Substitutions in a nanobody designed against FliT

The nanobody covers a mostly helical surface of the flagellar protein FliT from Enterobacterales. Acidic side chains along the target's N-terminal helix lie among hydrophobic ones, and a neighbouring helix extends the patch.

The target sequence is: MDNDVMALIDELLISNAKLRQQANAGEWDVFLDESVAYTMGMRTLCDIDLSQLAQHNKTSVSARLATLLENDALLTRAIQGRLSTISTELSAMRKTSSVAKSYTAV

The starting nanobody is: EVQLVESGGGLVQAGGSLRLFCAASGFTFSNYRMAWLRQAPGKRREWVAYINTYGKTYYADSVRDRFTISRDNAKNTVSLQMNSLKPEDTAIYFCAAIPPLFPYRISSAESYQHWGQGTQVTVSS

The two are predicted to dock like this:
């Protein structure tokens, strides 16, 4: 049980690093696939009763959780930055489409 | 195709040592999490040791401080060094792998998608 929890957090740290790299590189197809696993793992972690951990493991788990939460915030920022970029591109595409529709609406 | 082939099993006296090897092929080995599981006669398959892609290791309580799992990504191999062997360690030992997708329970045989044929380890008293 303690090994499962620690391994779960370690895997989420790996997945988070991959997601941040993919978001920054704009690799959204692979990002979406990885994000499903990440989200499922984060949900599973939230459902675990950590009060059952051995006392000597609680410090290590707490440190891992703190790092994971910090990296999750960094991931959120990376996603938000990409969404802002996409919104800008879509606005530019709408302006182009509106001009084209004006010509064809004659 | 994915292949896992174990070797190094045999007969050893209690207190002795063995080193098991697992040769992997058919996948990008460095992206896979690897484990050793064992099945003693009349028992369910039980998890023994696990190593992630970073080389972080985890062990069942029954083998902690006696067994060491390691991986060599250049040779596509996983090994299990078994020291201070006991008759209770007698089992068929399996190499197993989980693909890059996320597993929850490294201690559950159900988490592992790929298996070798197993190698017999017999520890005499």
């Amino acid at each position: 049980m303690d090994n499962d929890v620690m391994a779960l957090i370690d895997e989420l740290l790996i997945s988070n690093a991959k997601l941040r790299q993919q978001a920054n590189a704009g690799e959204w197809d692979v990002f979406l696939d990885e994000s499903v696993a990440y989200t499922m793992g984060m949900r599973t972690l939230c459902d675990i009763d950590l009060s059952q951990l051995a006392q000597h493991n609680k410090t290590s788990v707490s440190a891992r959780l703190a790092t994971l939460l910090e990296n999750d915030a960094l991931l959120t920022r990376a996603i938000q930055g990409r969404l802002s970029t996409i919104s800008t591109e879509l606005s530019a595409m709408r302006k182009t489409s509106s001009v084209a529709k004006s010509y064809t609406a004659v | 195709e994915v292949q896992l082939v174990e070797s190094g099993g045999g007969l050893v006296q209690a207190g002795g040592s063995l080193r098991l090897f697992c040769a992997a092929s058919g996948f990008t080995f460095s992206n896979y999490r690897m484990a050793w599981l064992r099945q003693a006669p009349g028992k369910r398959r039980e998890w023994v040791a696990y190593i992630n892609t970073y080389g972080k290791t985890y062990y069942a309580d029954s083998v902690r401080d006696r067994f060491t799992i390691s991986r060599d990504n250049a040779k596509n191999t996983v090994s299990l060094q078994m020291n201070s062997l006991k008759p209770e360690d007698t089992a068929i030992y399996f190499c197993a792998a989980i693909p890059p997708l996320f597993p929850y329970r490294i201690s559950s045989a159900e988490s592992y998608q790929h298996w070798g044929q197993g190698t017999q380890v017999t520890v005499s008293s």

Every structure and outcome here comes from computation, and none from an experiment. Numbering is sequential along each chain rather than by an antibody scheme, and residues belong to the nanobody unless assigned to the target. Each step modifies the template, meaning the best design so far.

The first step is K to E at position 56 in CDR2, where the lysine lies near the similarly charged target R64. Compared with the template, the variant shows a loss of predicted affinity and is dropped. It cannot be placed reliably on FliT. A glutamate might seem to suit target R64, but target D10 is also nearby and may repel it.

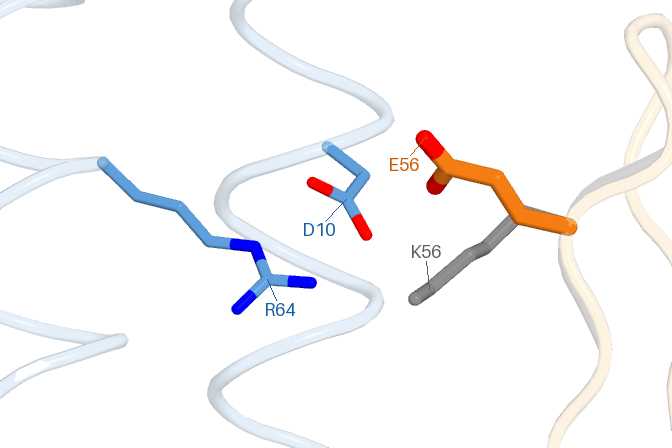
K to E at position 56 is overlaid on the template's pose near target D10 and R64, with the old side chain gray, the new one orange and target residues blue. Only one of the repeated predictions is pictured each time, with dashes for its possible hydrogen bonds; some don't hold up in repeat predictions, and the text doesn't count them.

Next comes Y to E at position 54, a CDR2 tyrosine resting against target I14. This makes the nanobody a better predicted binder, and the variant becomes the template. E54 still touches target I14, while Y104 gains contact with target L8 and Y50 loses its hydrogen bond to target E11. Glutamate's methylene groups apparently supply enough packing, though the contacts do not clearly explain the gain.

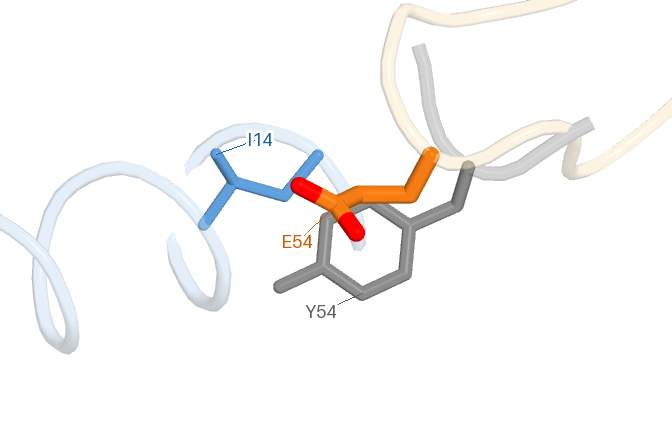
Y to E at position 54 is shown beside target I14.

The following step pairs Y to R at position 50 with R to Q at position 105. Y50 in CDR2 grazes target E11, and R105 in CDR3 lies against target D4. The pair appears strongly detrimental to predicted binding and is discarded. No dependable pose emerges. Removing a positive charge beside target D4 could be costly, as could fitting an arginine at position 50.

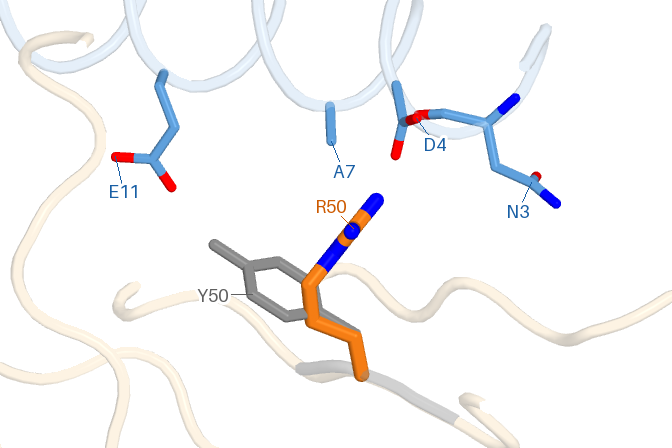
Y to R at position 50 is overlaid on the template's pose near target N3, D4, A7 and E11.

Y to M at position 58 then comes with S to V at position 107. Y58 touches target M6 and A7 and hydrogen-bonds to target D10, while S107 holds target D4 through backbone and side-chain hydrogen bonds. The result is a large predicted affinity loss, so the template stays. The variant's placement is uncertain. Each substitution removes a hydrogen-bonding hydroxyl, and either could be responsible.

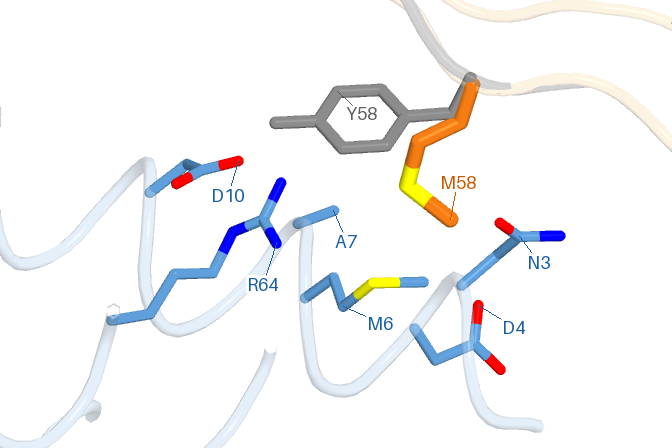
Y to M at position 58 is overlaid on the template's pose near target M6, A7 and D10.

Within CDR3, P to G at position 103 accompanies Y to F at position 104. The proline has no consistent target contact, and the tyrosine leans on target L8. Introducing both is predicted to raise binding, and they are carried forward. Neither new residue touches the target consistently in this variant, so the contacts leave the gain unexplained. Glycine may let the loop settle more comfortably.

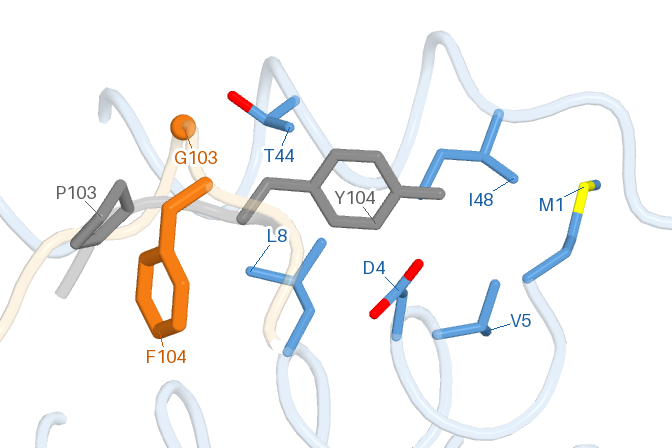
P to G at position 103 and Y to F at position 104 are shown with target D4, L8, T44 and I48.

The next step combines N to H at position 52 with I to N at position 106. N52 brushes target D10, E11 and I14. I106 nestles against target N3, D4 and A7, with a backbone hydrogen bond to that aspartate. Against the template, the variant shows a large loss of predicted affinity and is set aside. It has no trustworthy pose. A polar residue at 106 may spoil the packing, or the histidine may crowd the helix.

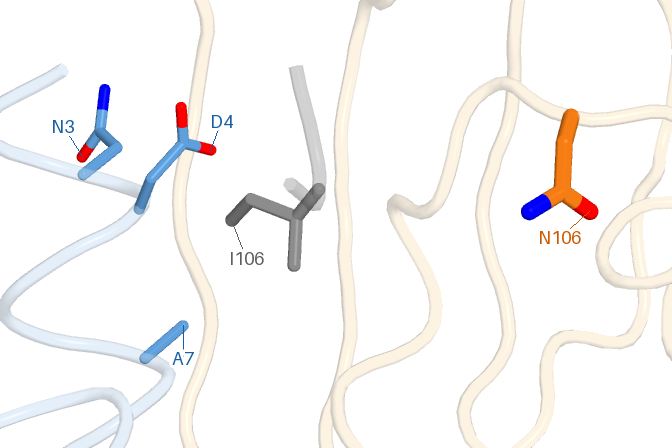
I to N at position 106 is overlaid on the template's pose near target N3, D4 and A7.

Y to H at position 58 is tried with F to T at position 102. Y58 still meets target M6, A7 and D10, and F102 spans both helices at target E11, L12, A37 and G41. Together they make a much poorer predicted binder, and neither is kept. The pose shifts: H58 retains the tyrosine's contacts and adds target N3, and F104 reaches target G41, but T102 disengages and K56 loses a salt bridge that the template makes with target D10. Losing the F102 ring is a plausible cause, though it is not isolated.

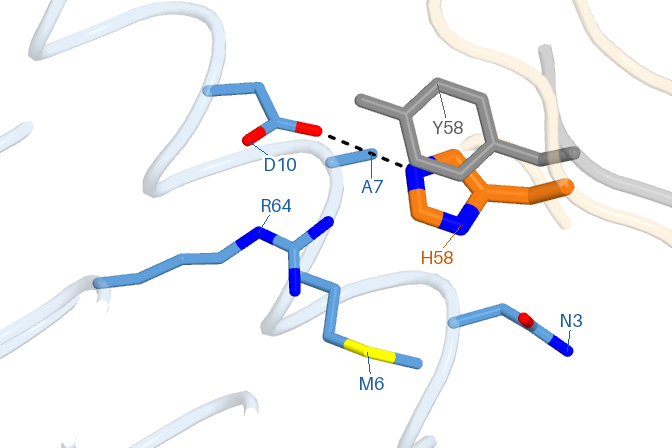
Y to H at position 58 is shown with target N3, M6, A7 and D10.

Y to R at position 59 follows, along with S to I at position 107. Y59 makes a backbone hydrogen bond to target N3, and S107 bonds to target D4. The pair appears very harmful to modelled binding, leaving the template unchanged. The complex cannot be modelled with confidence. Arginine could in principle keep a backbone bond, whereas isoleucine cannot replace serine's hydroxyl.

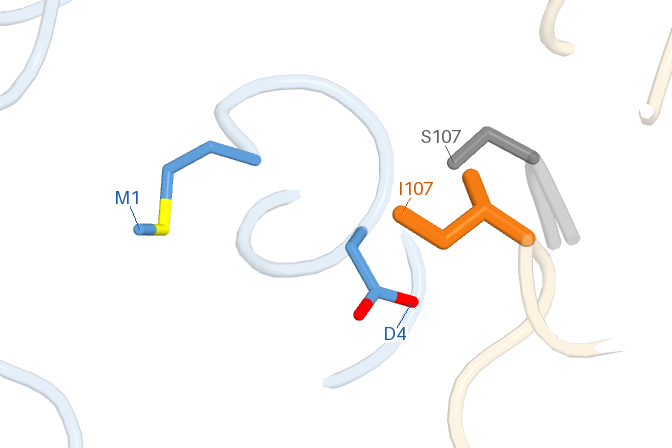
S to I at position 107 is shown near target M1 and D4.

I to G at position 106 removes the side chain lying against target N3, D4 and A7. Predicted affinity falls sharply, and the isoleucine stays. No reliable pose is found. Glycine offers little to pack with and may also loosen the backbone that bonds to target D4.

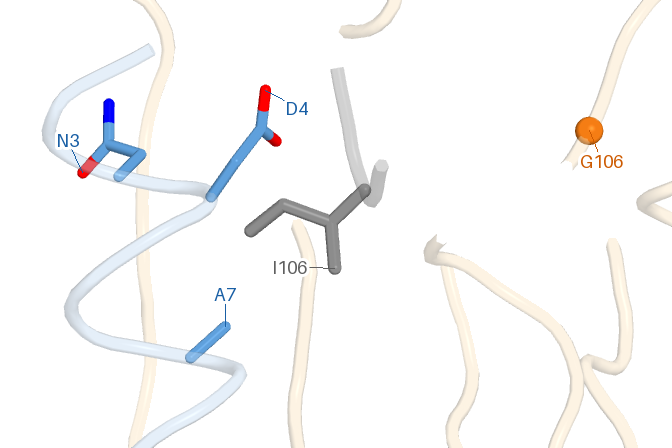
I to G at position 106 is overlaid on the template's pose near target N3, D4 and A7.

I to V at position 106 shortens the same side chain, in the same patch, by one carbon. Introducing it is expected to lower binding greatly, so it is rejected. V106 keeps the backbone bond and touches target D4 and A7, but both it and framework residue W47 lose contact with target N3. Y50 regains its bond to target E11. Isoleucine's extra reach seems important for close packing around target N3.

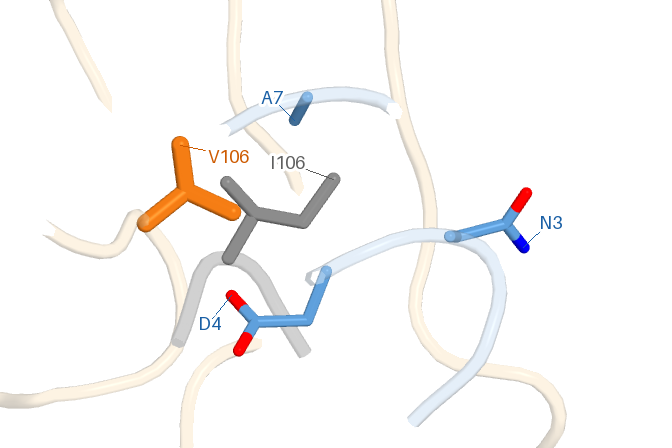
I to V at position 106 is shown with target N3, D4 and A7.

R to Y at position 33 is then paired with E to D at position 54. R33 in CDR1 lies against target E11 and forms a salt bridge with it, despite the like charge of target K18 nearby. E54 touches target I14. The variant shows far lower predicted affinity than the template and is dropped. Its pose is unresolved. The lost positive charge, the shorter acid or both could account for this.

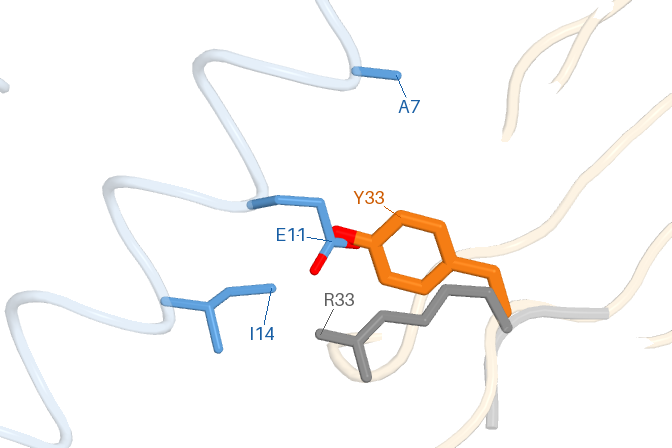
R to Y at position 33 is overlaid on the template's pose near target A7, E11 and I14.

N to F at position 52 replaces the CDR2 asparagine that skims target D10, E11 and I14. It makes the nanobody a far weaker predicted binder and is not retained. No convincing pose results. A large nonpolar ring probably fits poorly so close to two carboxylates.

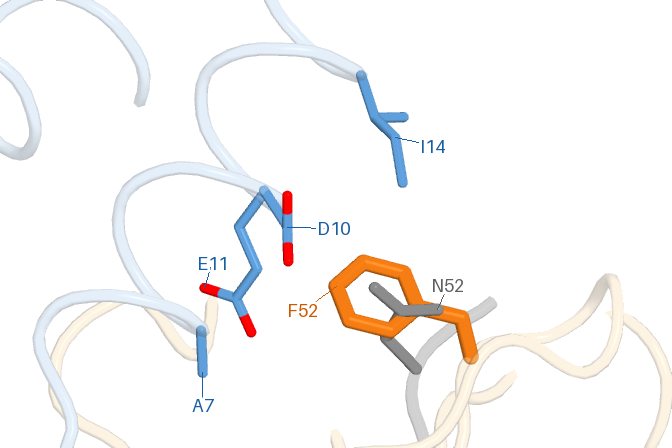
N to F at position 52 is shown with target A7, D10, E11 and I14.

R to Y at position 33 now comes alone, replacing the salt-bridge partner of target E11. It appears severely detrimental to predicted binding, and the arginine remains. Placement is again uncertain. This substitution is thus enough for a large loss without any change at 54, probably because tyrosine cannot supply the charge pairing.

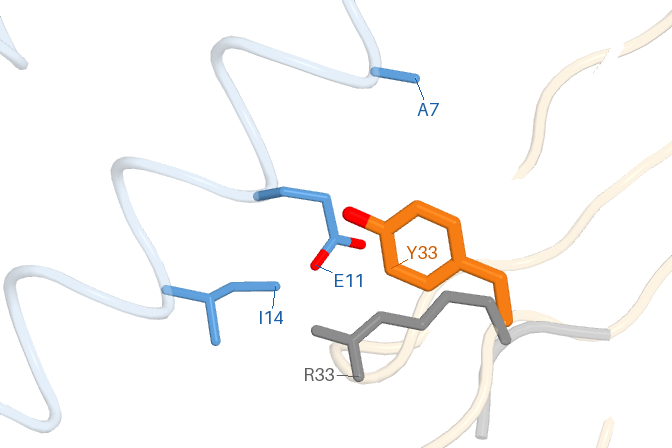
R to Y at position 33, made alone, is overlaid on the template's pose near target A7, E11 and I14.

S to I at position 107 is also tried alone, at the serine that hydrogen-bonds to target D4. It gives a large predicted affinity loss, and the template stands. I107 keeps the backbone bond and presses against target D4, but the side-chain bond disappears, as does the salt bridge from K56 to target D10. Nonpolar contact seems a poor exchange for a hydroxyl beside this carboxylate, which also fits both earlier pairs involving 107.

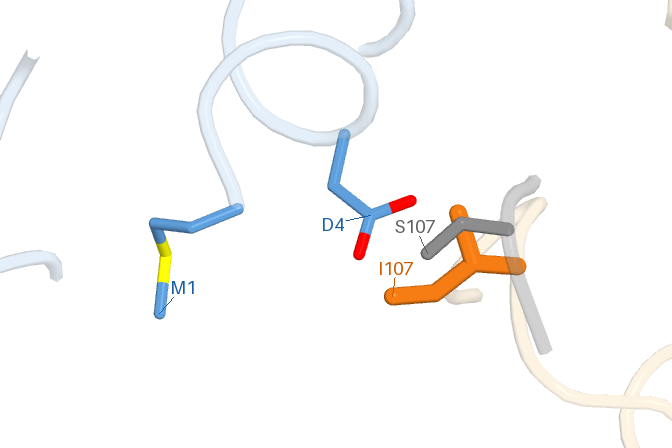
S to I at position 107, made alone, is shown near target M1 and D4.

K to H at position 56 is combined with F to T at position 102. K56 forms its salt bridge with target D10, and F102 covers target E11, L12, A37 and G41. Introducing the pair is predicted to lower binding steeply, so both are discarded. H56 only grazes target D10 and T102 scarcely reaches target A37, although Y50 and F104 gain contacts with target E11. Both variants carrying T102 fare badly, but both also lose that salt bridge, so the cause remains ambiguous.

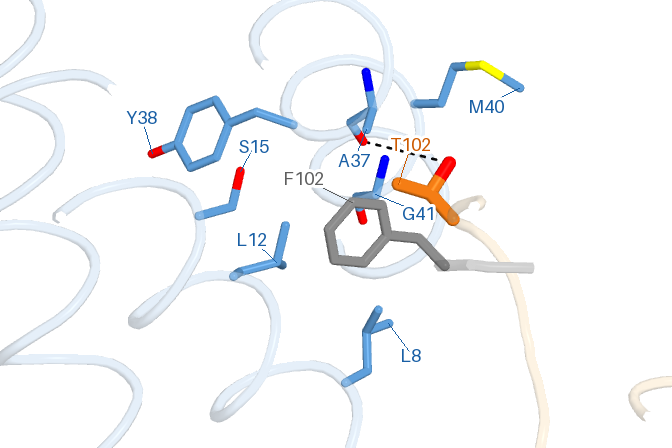
F to T at position 102 is shown with target L8, L12, A37 and G41.

Y to A at position 50 comes with I to T at position 98. Y50 lightly touches target E11, and I98 in CDR3 has no lasting target contact. The variant shows a gain in predicted affinity over the template and replaces it. Neither new residue steadily contacts FliT, but P100 now meets target E11 and L101 makes a backbone hydrogen bond to it. Packing is lost between R33 and target E11, Y58 and target M6, and I106 and target D4. The smaller side chains may give CDR3 room to rearrange, though neither can be credited alone.

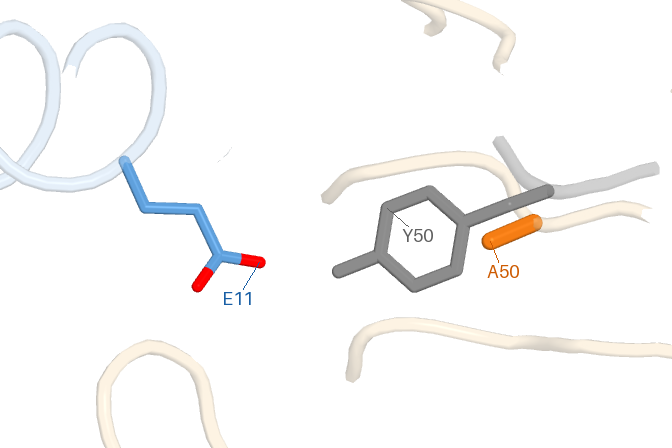
Y to A at position 50 is shown near target E11.

This template is the best design overall and is predicted to bind far better than the starting nanobody. It carries Y to A at position 50, Y to E at 54, I to T at 98, P to G at 103 and Y to F at 104.

Its sequence is: EVQLVESGGGLVQAGGSLRLFCAASGFTFSNYRMAWLRQAPGKRREWVAAINTEGKTYYADSVRDRFTISRDNAKNTVSLQMNSLKPEDTAIYFCAATPPLFGFRISSAESYQHWGQGTQVTVSS

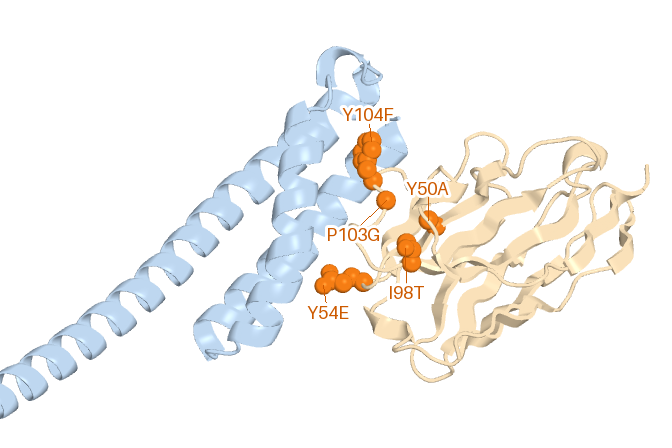
The final complex shows the target in pale blue and the nanobody in pale orange, with side chains that differ from the start as orange spheres.

The predictions favor a binder that gives the target's acidic helix specific polar partners: arginine at 33 for target E11, tyrosine at 58 for target D10, and serine at 107 for target D4. They favor the full isoleucine side chain at 106 against target N3 and A7, with W47, the Y59 backbone and R105 also gripping that end of the helix. Lysine is preferred to glutamate at 56, while glutamate is preferred to tyrosine at 54.

They also favor hydrophobic CDR3 residues across the two helices. In the best design, L101 covers target L12 and A37, previously touched by F102, and F104 reaches target L8, T44 and I48. The predicted gains come from substitutions at positions with modest or no direct contact, including smaller residues at 50, 98 and 103. The changes to avoid are shortening I106, replacing R33 with a neutral aromatic, making 107 hydrophobic, adding bulk at 52 and, less certainly, trading the ring at 102 for threonine.